A phenylalanine on one helix of the target, a GIY-YIG nuclease family protein from Oscillospiraceae, touches all three CDR loops of the starting nanobody. Around it lie polar side chains and a second helix rich in lysine.

Target: MDVKTRKKEILKEYKERAITGGAYVITNKVTGKMLLMCETDLKGSQNRFNFMSMTGSCFNSKLQKDWNEFGARSFTFTILEELEMKETQNIVEFKEDLKILEELWREKLGEDKLY

Starting nanobody: QVQLVESGGGLVQAGGSLRLSCAASGFTLSDYNVAWFRRAPGKEREFVAAIFVRGGETFYTDSVKGRFTISRDHAKNTVSLQMNSLRPEDTAVYYCVAMEPVASLNEDPMELYWGQGTRVTVSA

Backbone model:
């Protein structure tokens, strides 16, 4: 299978993928500070981070100062916990669960280590 | 071959508008994350706006929020940047970039495709 055909398959799989939400952190390797995020689509979150990393751009105002100072290569993306939306949930209810997940992780990680 | 071509640049008075277009050949642009970057004379390239594949999420640098709008035209296979209320500090060469939305651990899956740029000059 040639590269172009393989790339088309990967893009199709990405567009058609099941959605898994959860908690993740973007970590500044130099300082150890972390940006905690909980979002509905972790693969989408990773995709945005990869774009920021590859282009050297930063979309998050809390990270912007350190991103400019330490550079994109100083930051990493790590999934903390996955959360799947139940078939019985609507998106509003799922976002409420994610908000609770964020509060739990914020307590676990400690505010002094977070952006 | 995969190519991105920007158009729509030019000279405009402060307070005016321009619409930049990024056209792709060799791939379907709606399957890619697309962004606009700009480089002002003597300065580093900076992020302007992005539009992502899933859900059509958009992001803007703070200095252009409320003035610039990024959008897709699937029928024409283009991404546009509508620039309103232009200021002299918006003067730059504007570049379109496309990126694959998925990383591969063992392949060369993520490439950036840059256009050659289109010049925007905003006069006082």
């Amino acid at each position: 299978m040639d590269v172009k055909t393989r790339k088309k398959e990967i893009l199709k799989e990405y567009k058609e993928r099941a959605i898994t939400g959860g908690a993740y952190v973007i970590t500044n390797k130099v300082t150890g500070k972390m940006l905690l995020m909980c979002e509905t689509d972790l693969k989408g979150s990773q995709n945005r981070f990869n774009f920021m990393s590859m282009t050297g751009s930063c979309f998050n105002s809390k990270l912007q100062k350190d991103w400019n100072e330490f550079g994109a290569r100083s930051f990493t993306f790590t999934i903390l916990e996955e959360l799947e939306m139940k078939e019985t949930q609507n998106i509003v209810e799922f976002k409420e669960d994610l908000k609770i997940l964020e509060e739990l992780w914020r307590e676990k990680l400690g505010e002094d280590k977070l952006y | 071959q995969v190519q991105l071509v920007e158009s729509g640049g030019g000279l405009v008075q402060a307070g005016g508008s321009l619409r930049l277009s990024c056209a792709a050949s060799g791939f379907t642009l709606s399957d890619y994350n697309v962004a606009w970057f700009r480089r002002a004379p003597g300065k580093e390239r900076e992020f302007v706006a992005a539009i992502f594949v899933r859900g059509g999420e958009t992001f803007y640098t703070d200095s252009v929020k409320g003035r610039f709008t990024i959008s897709r035209d699937h029928a024409k296979n283009t991404v546009s940047l509508q620039m309103n209320s232009l200021r002299p500090e918006d003067t730059a060469v504007y570049y379109c970039v496309a990126m694959e939305p998925v990383a591969s651990l063992n392949e060369d899956p993520m490439e950036l495709y840059w256009g050659q740029g289109t010049r925007v000059t905003v006069s006082a």

All structures here are computed rather than measured, and each change in binding reflects how a prediction model rates that variant's interface. Edits are always to the nanobody, and each variant is built on and compared with the best so far, the working design.

## F52D+V102N

Phe52 in CDR2 lies against the target's Arg48, Phe51 and Phe59, and Val102 in CDR3 against its Tyr14. The variant ranks better and becomes the working design. In a shifted pose, Asp52 forms a salt bridge with target Arg48, while Asn102 touches target Ile10 and makes a backbone hydrogen bond to Asn47. Either new polar contact could explain the gain.

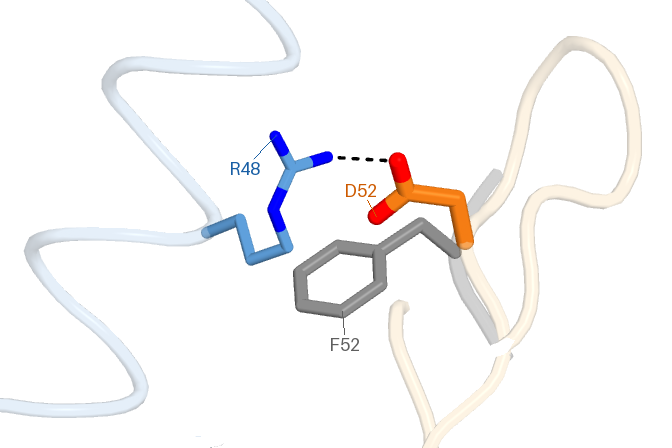
F52D beside target Arg48, with the old binder laid onto the new pose, the old side chain gray, the new one orange and the target blue. Here and below, any dashes link polar atoms that lie close in one sampled model; a bond that most other predictions lack is treated as absent in the text.

## V34P+A35I

In CDR1, Val34 grazes target Phe51 and Ala35 rests on it. Predicted binding is far weaker, and no reliable pose emerges. Proline may distort the backbone, or isoleucine may crowd the ring.

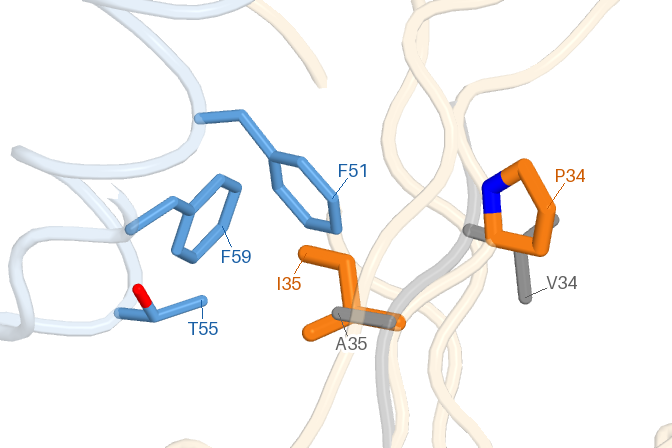
V34P+A35I laid onto the earlier pose, near target Phe51, Thr55 and Phe59.

## D108S+L112D

In CDR3, Asp108 pairs with target Arg6 and touches Ile10, while Leu112 covers target Phe51, Met54 and Thr55. This variant scores far below the working design. Its placement is uncertain, but losing a salt bridge and putting a charge against a largely nonpolar patch are both plausible costs.

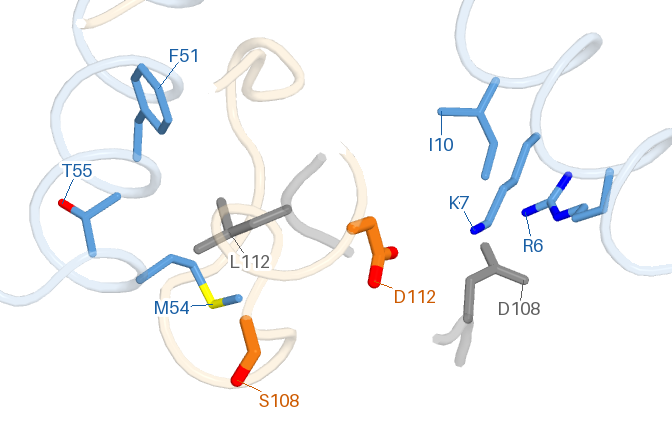
D108S+L112D laid onto the earlier pose, near target Arg6, Ile10, Phe51 and Met54.

## N33F+V97W

Asn33 in CDR1 and Val97 in CDR3 both contact target Phe51. The pair ranks far worse. Both new rings reach Phe51 and its neighbours, but the binder's Asp52 loses its salt bridge to target Arg48. The added bulk probably disturbs the fit.

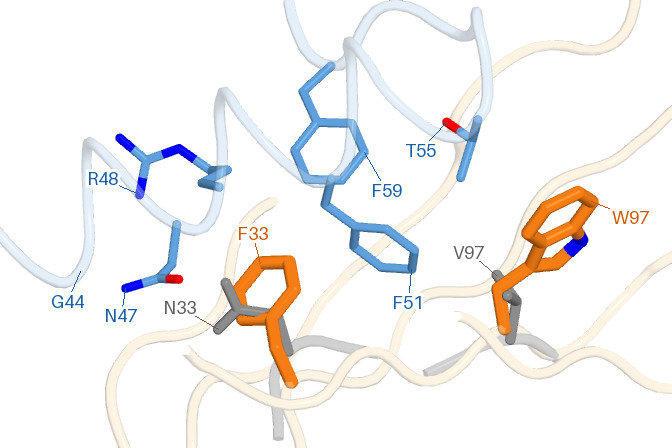
N33F+V97W around target Arg48, Phe51, Thr55 and Phe59.

## Y32K+L112G

Tyr32 in CDR1 leans on target Leu11, and Leu112 on the patch around target Met54. Predicted binding falls sharply, leaving no dependable pose. Both edits probably give up hydrophobic contact, and the lysine may also be repelled by the basic helix.

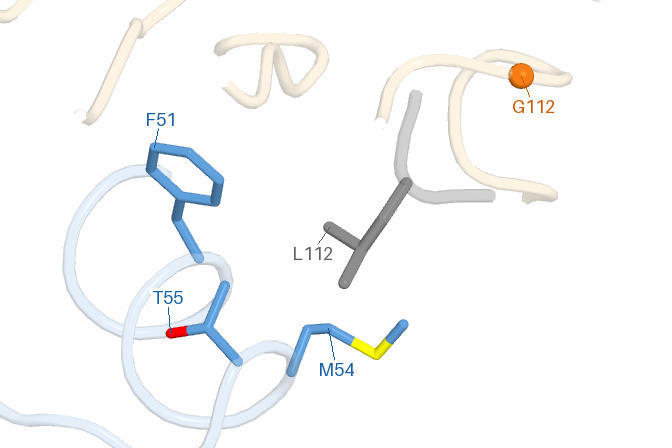
L112G laid onto the earlier pose, facing target Phe51, Met54 and Thr55.

## N33T+N102K

Asn33 touches target Phe51, while Asn102 meets target Ile10 and Asn47. The variant scores below the working design. Thr33 keeps the Phe51 contact and Lys102 the backbone bond to Asn47, but the lysine leaves Ile10, and binder Met99 leaves target Asn50 and Met54. Looser CDR3 packing may be responsible.

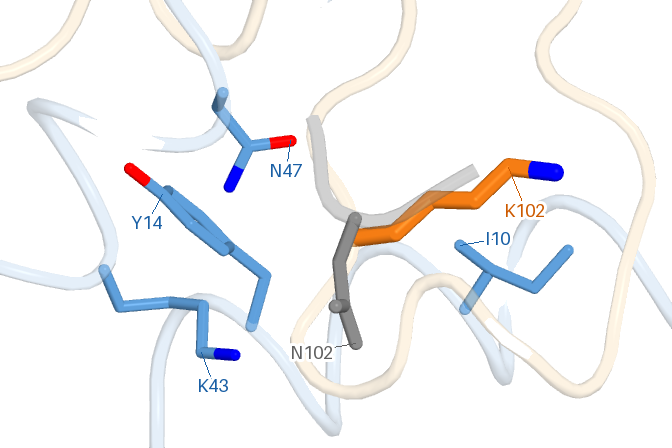
N102K among target Ile10, Tyr14, Lys43 and Asn47.

## R54N+P109Y

Arg54 in CDR2 forms a salt bridge with target Asp41 but sits near the like charge of Arg17. Pro109 in CDR3 has no lasting contact. Predicted binding is far stronger, and both edits carry forward.

Tyr109 spreads across target Val3, Arg6, Lys7 and Ile10, whose aliphatic parts suit a flat ring. Asn54 hydrogen-bonds to target Tyr14 and the Gly44 backbone, and binder Asn33 bonds to target Asn47. The newly covered helix surface is a plausible source of the gain, though neither edit is tested alone.

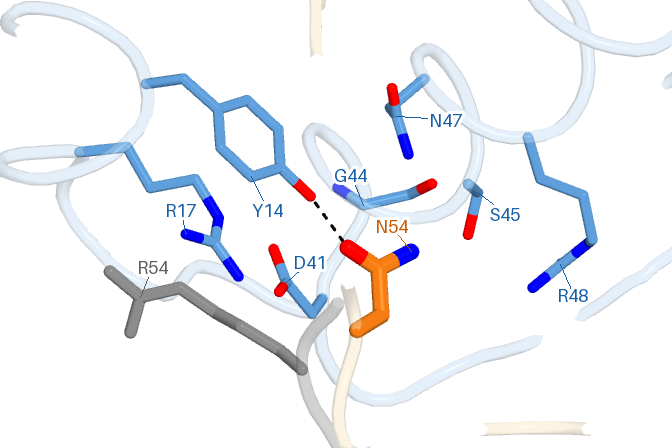
R54N near target Tyr14, Arg17, Asp41 and Gly44.

## D52V+N54R

Asp52 pairs with target Arg48, and Asn54 bonds to target Tyr14 and Gly44. This combination ranks better and takes over as the working design. Val52 settles against target Phe51, and the restored Arg54 now forms a salt bridge with target Glu39, despite nearby Arg48. Between them, binder Val53 gains backbone hydrogen bonds to target Tyr14 and Asn47, suggesting that the whole loop sits better.

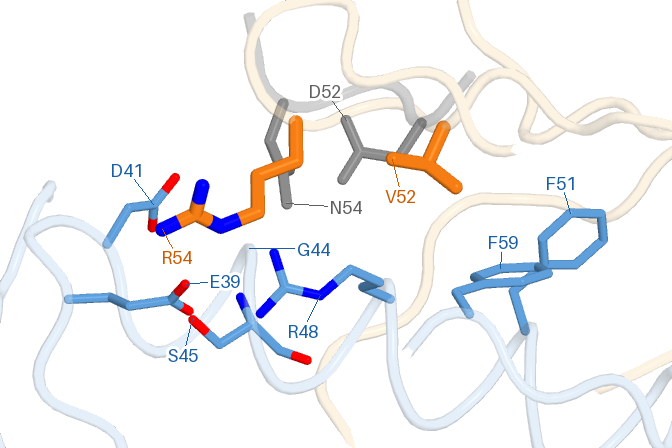
D52V+N54R with target Glu39, Gly44, Arg48 and Phe51.

## D31E+M99I

Asp31 in CDR1 pairs with target Lys15, and Met99 in CDR3 spans target Asn50, Phe51 and Met54. The result is far weaker predicted binding. Glu31 keeps the salt bridge, but Ile99 misses Asn50, and the binder loses Val53's backbone bonds and Arg54's salt bridge. Even conservative changes in length or branching seem able to unsettle a neighbouring loop.

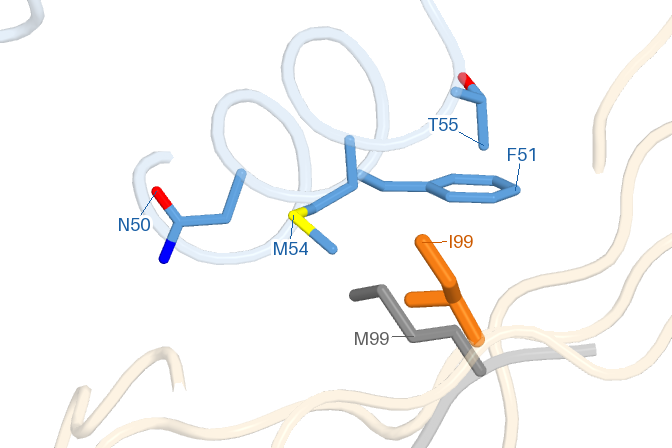
M99I beside target Asn50, Phe51 and Met54.

## V53Q+N102R

Val53 makes backbone bonds to target Tyr14 and Asn47, and Asn102 to target Asn47 and Asn50. The variant ranks far worse. The pose moves, Gln53 finds no stable partner, and Arg102 loses the Asn50 bond. Long side chains may fit poorly where the chains approach so closely, consistent with the earlier Lys102 variant.

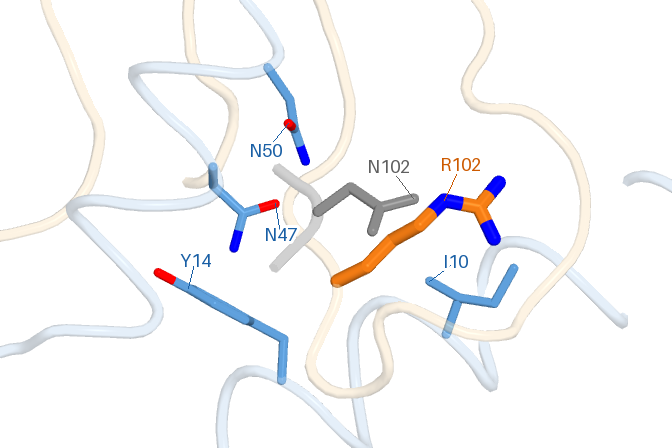
N102R near target Ile10, Tyr14, Asn47 and Asn50.

## V53P+R54S

Val53 engages target Tyr14 and Asn47, and Arg54 target Glu39 and Gly44. The variant scores about level with the working design, which stays. Pro53 only brushes Asn47, while Ser54 hydrogen-bonds to target Tyr14 and Arg17. Those bonds, perhaps with a stiffer loop, may offset the lost contacts.

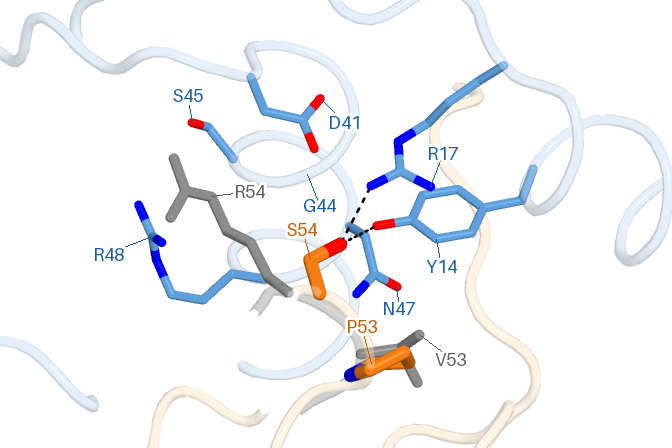
V53P+R54S near target Tyr14, Arg17 and Asn47.

## R54H+Y109K

Arg54 pairs with target Glu39, and Tyr109 lies across target Val3, Arg6 and Ile10. Predicted binding is much weaker. His54 bonds to target Asp41, Lys109 hardly reaches the helix, and binder Val53 loses its backbone bonds. Lysine is probably a poor substitute for a ring beside target Arg6, although the CDR2 change may also contribute.

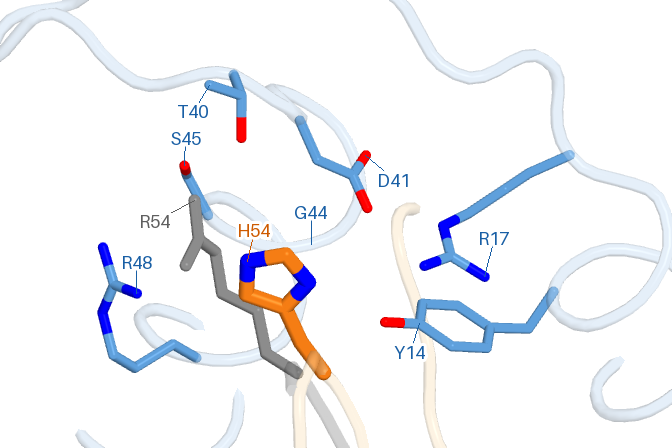
R54H beside target Asp41 and Gly44.

## R54N+L112T

Arg54 contacts target Glu39 and Gly44, while Leu112 rests on target Met54 and Thr55. This pair scores far below the working design. Asn54 bonds to target Tyr14, Thr112 only skims its patch, and binder Val53's backbone bonds disappear. Asn54 featured in an earlier gain, so the shorter, more polar Thr112 is a suspect, but that gain came with Asp52 in the binder.

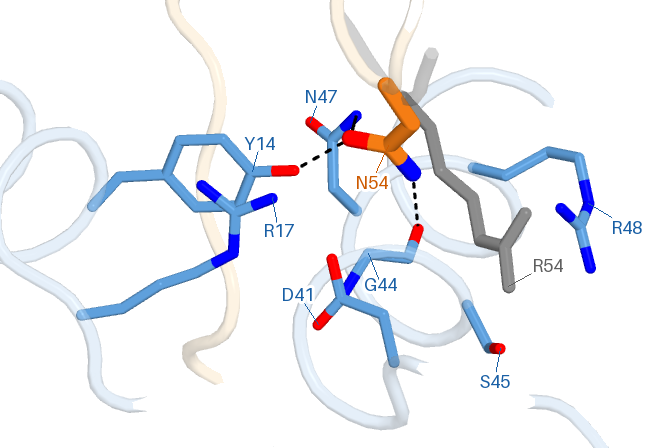
R54N among target Tyr14, Arg17 and Gly44.

## N33F+R54S

Asn33 bonds to target Asn47 and touches Phe51, and Arg54 pairs with target Glu39. The variant ranks far worse. Phe33 contacts target Asn47, Arg48 and Phe51 but cannot supply the hydrogen bond, and Ser54 has no steady partner. Both variants carrying Phe33 fare badly, suggesting that a ring is too large here.

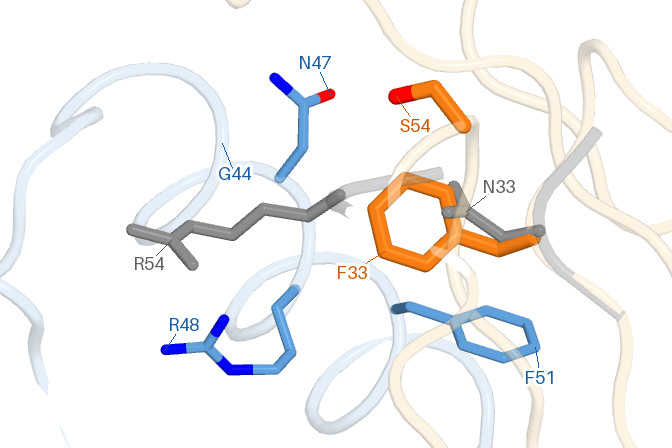
N33F+R54S near target Asn47, Arg48 and Phe51, with the old binder laid onto the new pose.

## V52F+R54S

Val52 sits on target Phe51, with Arg54 reaching target Glu39. Predicted binding weakens greatly. Phe52 regains its original partners and Ser54 bonds to target Tyr14 and Arg17, but binder Val53 loses its hold on target Tyr14 and Asn47. Since Ser54 is tolerated alongside Pro53, the ring may be propping CDR2 away, though serine could behave differently beside valine.

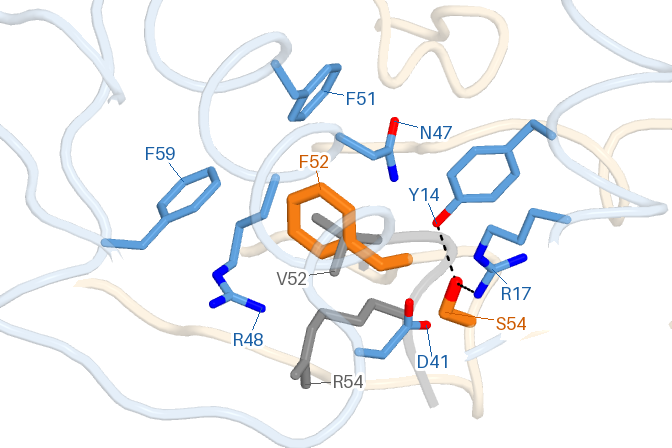
V52F+R54S with target Tyr14, Arg17, Arg48 and Phe51.

## Y32N+E57D

Tyr32 now only grazes target Leu11. Glu57 in CDR2 forms a salt bridge with target Arg48, close to the like-charged Glu39. The pair ranks far worse. Asn32 makes no lasting contact, Asp57 scarcely reaches Arg48, and binder Val52 and Val53 both lose contacts. Aspartate may simply be too short for the bridge.

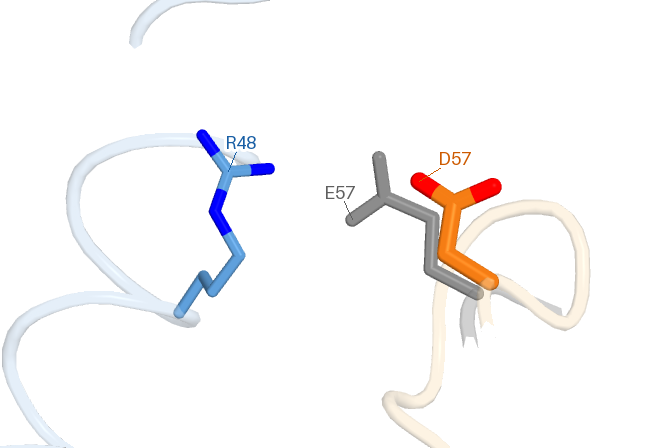
E57D beside target Arg48.

## E57A+E100R

Glu57 pairs with target Arg48, while Glu100 in CDR3 lightly touches target Lys7 and Asn47. The variant scores far below the working design and cannot be placed with confidence. Removing two acids and adding an arginine probably suits this basic surface poorly.

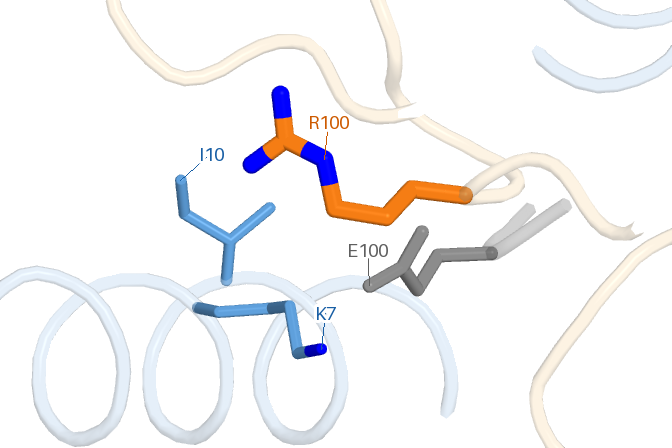
E100R laid onto the earlier pose, near target Lys7 and Ile10.

## What the predictions favor

The best design overall is the working design left by D52V+N54R. It differs from the start by F52V+V102N+P109Y, ranks far better, and has a confidently predicted interface.

Final nanobody: QVQLVESGGGLVQAGGSLRLSCAASGFTLSDYNVAWFRRAPGKEREFVAAIVVRGGETFYTDSVKGRFTISRDHAKNTVSLQMNSLRPEDTAVYYCVAMEPNASLNEDYMELYWGQGTRVTVSA

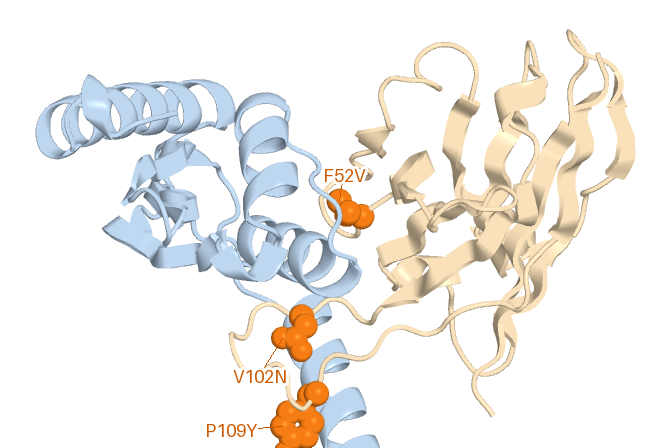
The final complex, with the target pale blue, the binder pale orange and side chains that differ from the start as orange spheres.

Because every variant carries two edits, preferences at single positions are inferences. Around the target's Phe51, Met54 and Thr55, the predictions favor small to medium nonpolar binder residues: Ala35, Val52, Met99 and Leu112. Along the target's first helix, they favor a ring at binder position 109, covering target Val3, Arg6 and Ile10.

Compact residues at binder positions 33, 53 and 102 support hydrogen bonds around target Asn47. The binder's acidic Asp31, Glu57 and Glu111 meet target Lys15, Arg48 and Lys7, respectively. Binder position 54 accepts arginine, asparagine or serine, apparently depending on its neighbours.

The predictions argue against rings at binder positions 33 and 52, long basic side chains at 102, lysine at 109, small or polar replacements for Leu112, and shortening Glu57.